# Designing a nanobody against a GDSL-like lipase

Our target is a GDSL-like lipase/acylhydrolase from Lactobacillales.

Target sequence: MKIDHTLEKPIHTSYTLHLIDETRRPFILICPGGGYTHLAYEKEGLAIQMWLNEAGYHTGILAYQVQHIHYKTFLSDIEKIMSELRTHPVLDQIFVLGFSAGAHVAGLIGSKISPRPDGLLLAYPVVSFVEPFSHRGSWQNLLGETASFELRSQFSLEKIVDTKTPPCFIWHTITDQAVPVENSLCLLTALKAKQVPVECHLFPEGRHGLGILPEVPHLLQWQGLAENWLKERQSQNERY

Starting nanobody, numbered sequentially along the chain: EVQLVESGGGLVQAGGSLRLSCVASGIDVEFYDLAWYRQPPGNERDWVATIYSTVAEYADSVKGRFTVSRDNAKNTLYLQMNSLEPEDTATYYCWDEAHNIWGQGTLVTVSS

The predicted pose of the binder on its target:
């Protein structure tokens, strides 16, 4: 079942739901990448939705603001969407899976707004907006070309994760030239310091943005690793 | 330093075809997501197409008419534009997501 949601003015944030059936199931909100300039909707949205629906999850795809972004309304719109999802009668646990810049969105959902999801999956994530390895396009597009170090720090995931950030699953390749692997490494260190459960998989080779494309067959292992992690999070319903 | 140089624009009759080129330097096009945008006269830039390795995505307005591709040996991104319409008139830009670098643009004019 597909449902489109567009919030009231002045916003262009929407989401779709792809429910398997009317039974209560774990849910994954998918955040496609695209450097905050567009959404890689087919590669990092629809393809992922099809995979995860087949794996037994209800899914949704978040069409967050891109290009001319006002970051305060960006955050408030997503907060409203997360609140709506928490009250939905057939959505059980809520996970957020993001790719590239969409992983940065997922991290913001887990660390900067409420309600928090039950877990994050971050694929080749944009993380830092302040380090030399930051993805310049993403922070310029989200915050503006002249964004101060202070503002960029408020949106750097390694600086904003806290003890309430939900468990994380991360994967990246060592050879990613567009979003250097140091993004995942610095996030891993920050999550450990906050005692947030984290599982991280680093693969030796693969260009940025491969998602579930079959170009490098060795990388497709991440799907099975992610499915196992998701099952483990469902059976380990620990206190917060 | 990353540079992108577009070429191949010009005047063409409706129904015609053009192939745009974007020559990159300072990056290898194989390892970056590169995109085409266009800016119609008096309007804002609109996304046209992006290539992610051998997979491409397109704006609804150009699907089936435009094809993005690249030649790694020439470090060049291409946009093949077929069945051109007057509404395709715009300055076309190549964009590098990772560095937020734009080319200078190449003008396409489609006459009716």
């Amino acid at each position: 079942m597909k449902i489109d949601h567009t919030l009231e003015k002045p916003i262009h944030t929407s989401y779709t739901l792809h429910l398997i059936d009317e039974t209560r199931r774990p849910f994954i909100l998918i955040c496609p990448g695209g450097g905050y300039t567009h959404l890689a909707y087919e590669k990092e949205g629809l393809a992922i939705q099809m995979w995860l629906n087949e794996a037994g999850y209800h899914t949704g795809i978040l069409a967050y603001q891109v290009q001319h972004i006002h970051y305060k309304t960006f955050l408030s719109d997503i907060e409203k969407i997360m609140s709506e999802l928490r009250t939905h009668p057939v959505l059980d646990q809520i996970f957020v899976l993001g790719f590239s810049a969409g992983a940065h969105v997922a991290g913001l959902i887990g660390s900067k707004i409420s309600p928090r999801p039950d877990g994050l999956l971050l694929a080749y994530p944009v993380v830092s907006f302040v380090e030399p390895f930051s993805h310049r396009g993403s922070w310029q597009n989200l915050l503006g070309e002249t964004a101060s170090f202070e503002l960029r720090s408020q949106f750097s995931l390694e600086k904003i994760v806290d003890t309430k950030t939900p468990p994380c699953f991360i994967w990246h390749t060592i050879t990613d030239q567009a979003v250097p692997v140091e993004n995942s490494l610095c996030l891993l260190t920050a999550l450990k310091a906050k005692q947030v459960p984290v599982e991280c998989h680093l693969f030796p080779e693969g260009r940025h943005g491969l998602g579930i494309l079959p170009e490098v067959p060795h990388l497709l292992q991440w799907q099975g690793l992610a499915e196992n992690w998701l099952k483990e999070r469902q059976s380990q319903n620990e206190r917060y | 330093e990353v540079q992108l140089v577009e070429s191949g624009g010009g005047l063409v009759q409706a129904g015609g075809s053009l192939r745009l080129s974007c020559v990159a330097s300072g990056i290898d096009v194989e390892f970056y997501d590169l995109a085409w945008y266009r800016q119609p006269p008096g309007n804002e830039r609109d996304w046209v197409a992006t290539i992610y390795s051998t997979v491409a995505e397109y704006a609804d307005s150009v699907k089936g008419r435009f094809t993005v591709s690249r030649d790694n040996a020439k470090n060049t991104l291409y946009l093949q534009m077929n069945s051109l319409e007057p509404e395709d008139t715009a300055t076309y830009y190549c964009w590098d997501e990772a560095h937020n670098i734009w080319g200078q643009g190449t003008l396409v004019t489609v006459s009716s």

Every structure and every change in binding here comes from computation, and none has been measured.

## 1. Tyr52Phe

We begin in the nanobody's CDR2, where Tyr52 hydrogen-bonds to the target's His38 and lies against Ala40 and Lys43. We swap it for phenylalanine, and computed binding goes up. This becomes our working design.

The pose shifts, giving up some contacts at binder positions 32 and 50. Phe52 now nestles among the target's Lys43, Arg207, His208, Gly209, Leu210 and Leu213. Without a hydroxyl to satisfy, the ring probably settles more easily into this partly greasy patch.

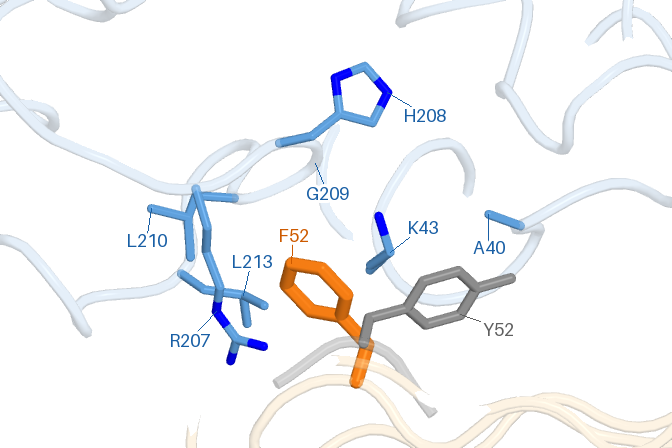
Tyr52Phe, with the old side chain gray, the new one orange, and target residues including Lys43, Leu210 and Leu213 blue. These views use one predicted model apiece and draw its polar contacts as dashes; the text counts only contacts that most of the models share.

## 2. Val55Ile and Glu97Phe

Val55, in CDR2, touches the target's Lys43 and Leu213, while Glu97, in CDR3, touches Ala178. With both swapped, the candidate is predicted to bind better, and we keep it.

Ile55 has the same partners as valine, but Phe97 adds the target's His135 and His208. The binder's framework gains hydrogen bonds, while its Asp33 loses a salt bridge to the target's Arg207. Aromatic packing is a plausible reason for the gain, though the swaps share the credit.

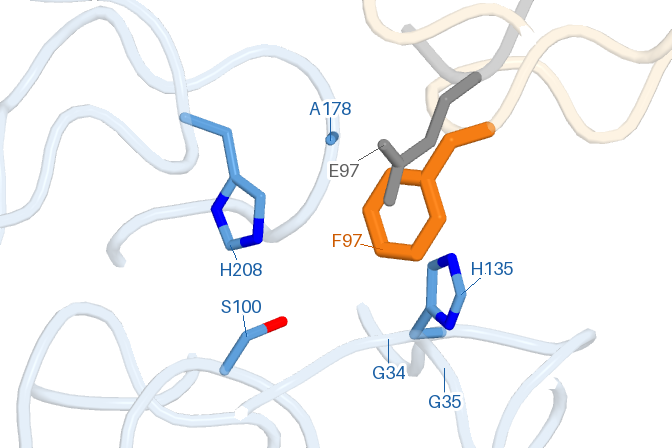
Glu97Phe with target residues including His135, Ala178 and His208.

## 3. Phe31Leu

In CDR1, Phe31 hydrogen-bonds through its backbone to the target's Arg207. With leucine here, predicted binding is essentially unchanged, so the working design stands.

Leu31 only grazes Arg207, and the binder's Phe97 picks up the target's Gly35. The ring at 31 seems dispensable.

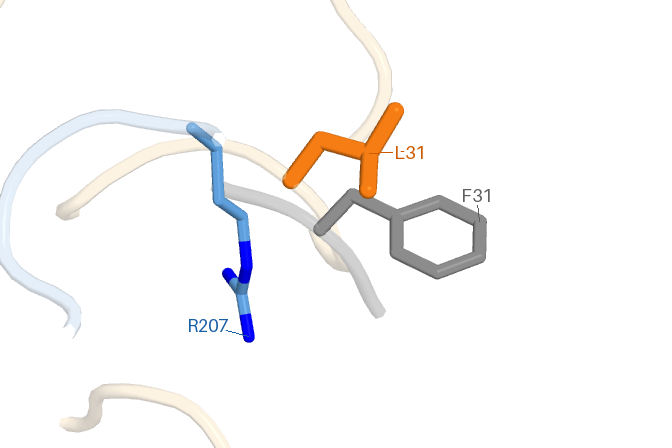
Phe31Leu beside the target's Arg207.

## 4. Thr50Val

Thr50, in CDR2, just brushes the target's His38. Valine replaces its hydroxyl with a methyl group. The modelled interaction stays about level, and we keep threonine.

Val50 does rest against His38, but that apparently adds little in this setting.

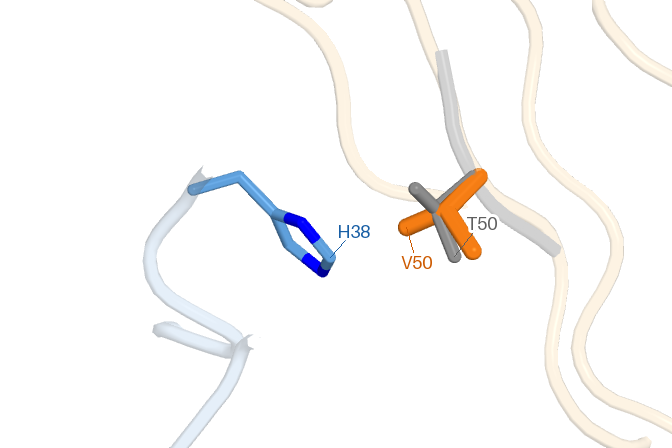
Thr50Val beside the target's His38.

## 5. Ser53Asn and Asn100Lys

Ser53, in CDR2, lightly touches the target's Arg207 and Leu213. Asn100, in CDR3, skims Gly137 and Gln140 on a target helix. Computed binding drops sharply with these swaps, so we discard them.

The candidate has no reliable placement, leaving no new contacts to interpret. Lysine might be unwelcome near the target's Arg136, but either swap could be responsible.

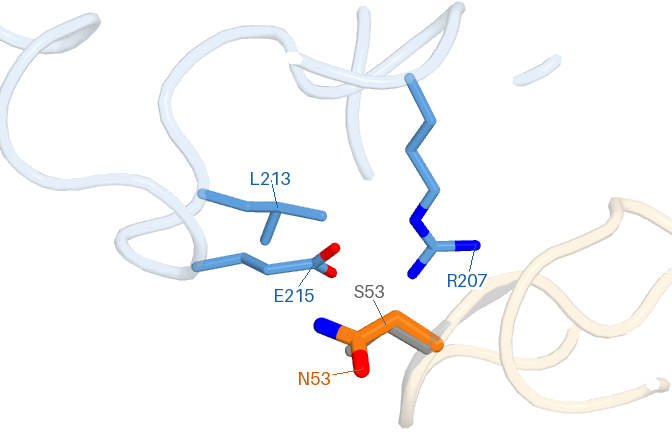
Ser53Asn, laid onto the earlier design's pose, with the target's Arg207, Leu213 and Glu215.

## 6. Phe31Gln and Ser53Asp

Now we change both Phe31, with its backbone bond to the target's Arg207, and Ser53, at the fringe of Arg207 and Leu213. Predicted binding is stronger, and both swaps enter the working design.

Gln31 and Asp53 each make only glancing contact with Arg207, which doesn't explain the gain. Attraction between aspartate and arginine may contribute.

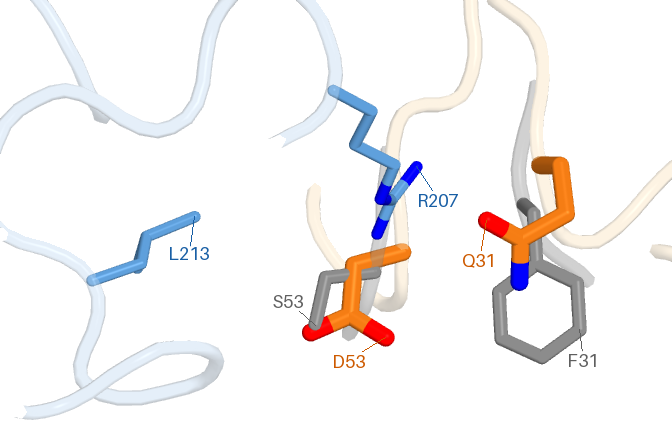
Ser53Asp and Phe31Gln with the target's Arg207 and Leu213.

## 7. Tyr32Ser and Phe97Tyr

Tyr32, in CDR1, hydrogen-bonds to the target's Gln177. Phe97 sits among Gly35, His135, Ala178, Val179 and His208, with a backbone bond to His135. The doubly swapped candidate is inferior by the score, and we set it aside.

Tyr97 keeps most of that packing and adds a hydrogen bond to the target's Ser100. Ser32, however, lets go of Gln177, and the binder's Glu30 loses its backbone bond to the target's Arg207. The cost may lie in CDR1, but we cannot separate the swaps.

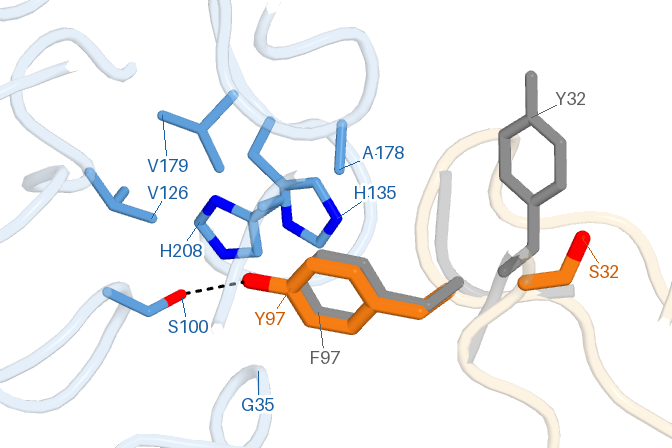
Phe97Tyr and Tyr32Ser, with target residues including Ser100, His135 and His208.

## 8. Asp33Glu and His99Phe

Neither Asp33 in CDR1 nor His99 in CDR3 has a lasting contact with the target. When we swap both, the modelled interaction gets stronger, and we carry them forward.

Glu33 hydrogen-bonds to the target's His38, probably thanks to its extra reach. Phe99 skims Gln177, and the binder's Gln31 gains a backbone bond to the target's Arg207. Either swap, or both, may be helping.

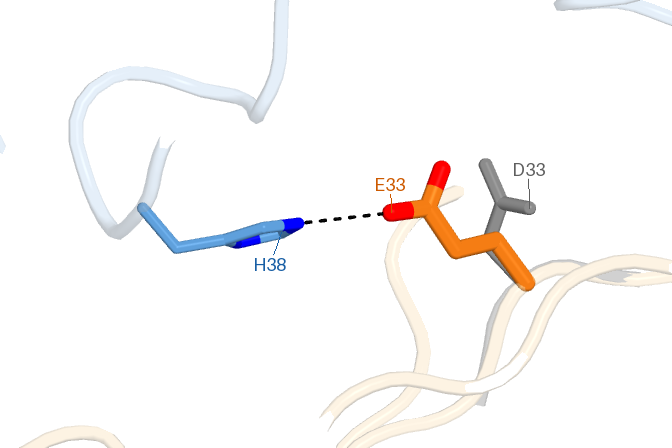
Asp33Glu beside the target's His38.

## 9. Gln31Ala and Asn100Ile

Gln31 holds the target's Arg207 through its backbone. Asn100 now lies against Gly137 and hydrogen-bonds to Gln140. This candidate is predicted to bind far worse, so the working design stays.

Ala31 preserves the backbone bond. Ile100 touches the target's Arg136 and Gly137, but its side chain cannot hydrogen-bond to Gln140. That makes position 100 the likelier culprit, though it isn't tested alone.

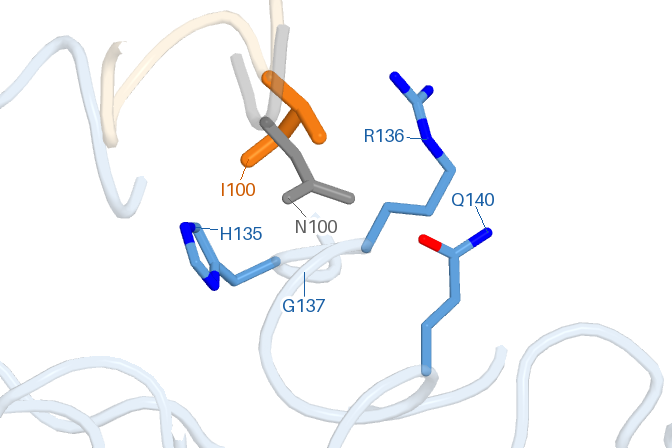
Asn100Ile with the target's His135, Arg136, Gly137 and Gln140.

## 10. Glu57Pro and Ala98Tyr

Glu57, in CDR2, runs along the target's Ala40, Tyr41 and Glu42, hydrogen-bonding to the backbone of the last two. Ala98, in CDR3, meets Ala178. After these swaps, predicted binding is much weaker, and we keep neither.

No trustworthy pose emerges. Proline would remove the carboxylate and constrain the backbone, while tyrosine may be too bulky for alanine's place.

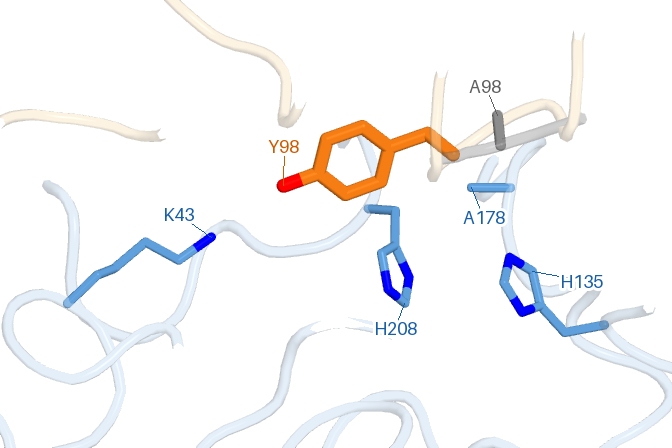
Ala98Tyr with the target's Lys43, His135, Ala178 and His208.

## 11. Phe52Leu

Phe52 spans the target's Lys43, Arg207, Gly209, Leu210 and Leu213. We try leucine, also hydrophobic but smaller. Computed binding goes down steeply, and phenylalanine stays.

Leu52 retains only Arg207 and Gly209, and framework hydrogen bonds to the target's His68 disappear. Being greasy is apparently not enough; the patch seems to need the ring's breadth.

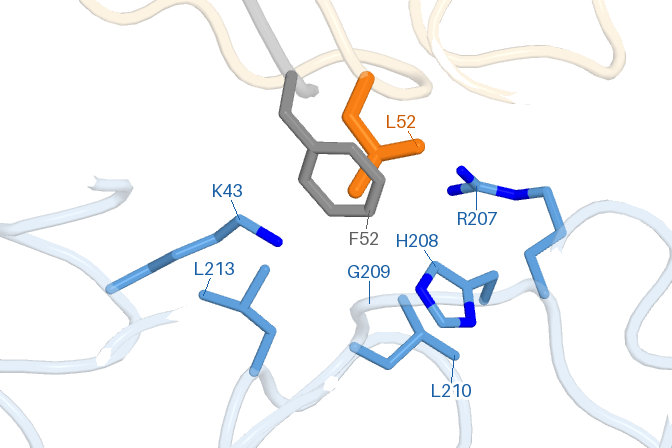
Phe52Leu with target residues including Arg207, Gly209, Leu210 and Leu213.

## 12. Phe97Met

Next we put flexible methionine in place of Phe97, which touches the target's Gly35, His135, Ala178, Val179 and His208. The modelled interaction gets weaker, so we retain the ring.

Met97 holds on to His135 alone, backbone bond included. A slender chain probably fills this pocket less well.

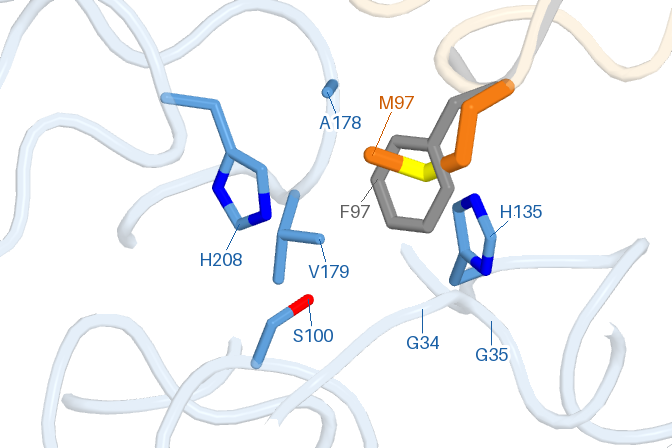
Phe97Met with target residues including Gly35, His135, Val179 and His208.

## 13. Phe52Tyr and Phe97Leu

Here we swap two rings: Phe52, by the target's Leu210 and Leu213, and Phe97, by His135 and His208. The candidate is far inferior by the score and goes no further.

Its placement is too uncertain to read contacts from. Earlier predictions suggest both swaps could hurt, since tyrosine trailed phenylalanine at 52 and a nonaromatic residue lost packing at 97.

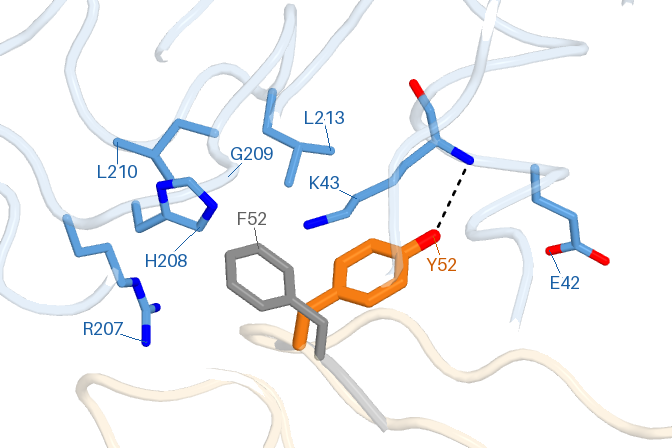
Phe52Tyr with target residues including Lys43, Leu210 and Leu213.

## 14. Thr50Val

We return to Thr50, which in the current working design both touches and hydrogen-bonds to the target's His38. With valine, predicted binding is stronger, and we adopt the swap.

Val50 keeps the packing without the hydrogen bond, so contacts alone don't explain the gain. Perhaps the hydroxyl is redundant now that the binder's Glu33 bonds to His38. This same swap made no difference in candidate 4, so its value appears to depend on the surrounding design.

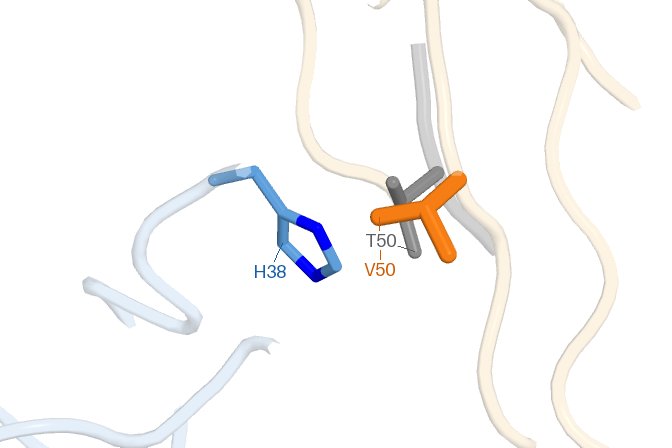
Thr50Val next to the target's His38.

## 15. Asp53Ser and Phe97Glu

Asp53 now forms a salt bridge with the target's Arg207, despite the like-charged Glu215 nearby. Phe97 fills its pocket by His135 and His208. We revert both to their starting residues, and computed binding falls a long way. The working design is unchanged.

Ser53 merely brushes Arg207 and Leu213, and Glu97 keeps only the backbone bond to His135. Losing the salt bridge and the aromatic packing together probably accounts for the drop.

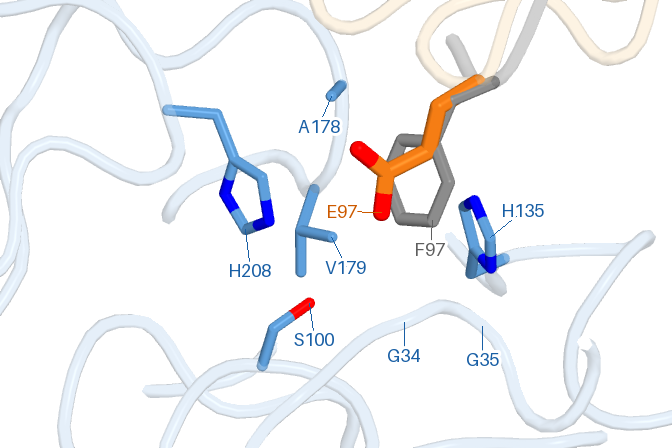
Phe97Glu with target residues including Gly35, His135, Ala178 and His208.

## What the target wants

Candidate 14 is the best overall, with a confidently modelled interface and much stronger predicted binding than the start. It carries Phe31Gln, Asp33Glu, Thr50Val, Tyr52Phe, Ser53Asp, Val55Ile, Glu97Phe and His99Phe.

Final sequence: EVQLVESGGGLVQAGGSLRLSCVASGIDVEQYELAWYRQPPGNERDWVAVIFDTIAEYADSVKGRFTVSRDNAKNTLYLQMNSLEPEDTATYYCWDFAFNIWGQGTLVTVSS

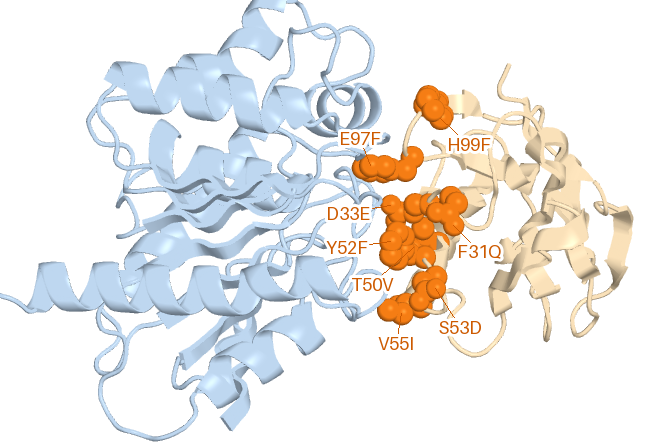
The final complex, with the target pale blue, the binder pale orange, and side chains that differ from the start as orange spheres.

Above all, the predictions favor phenylalanine at binder positions 52 and 97, one against the target's Lys43 and the loop around Leu210, the other among His135, Ala178 and His208. The target's His38 suits valine at 50 alongside glutamate at 33. The binder's framework Tyr37 and residues 44 to 47 add support along the target's Thr37, His38, Gln67 and His68.

Less certainly, since these positions changed only in pairs, the predictions favor aspartate at 53 facing the target's Arg207, isoleucine at 55 by Leu213, and a small residue at 98. They also favor keeping the binder's hydrogen-bonding Tyr32, Glu57 and Asn100. Position 31, which works through its backbone, looks tolerant.

The predictions argue against leucine or tyrosine at 52 and against giving up the ring at 97. Proline at 57, a bulky residue at 98, and lysine or isoleucine at 100 also look best avoided.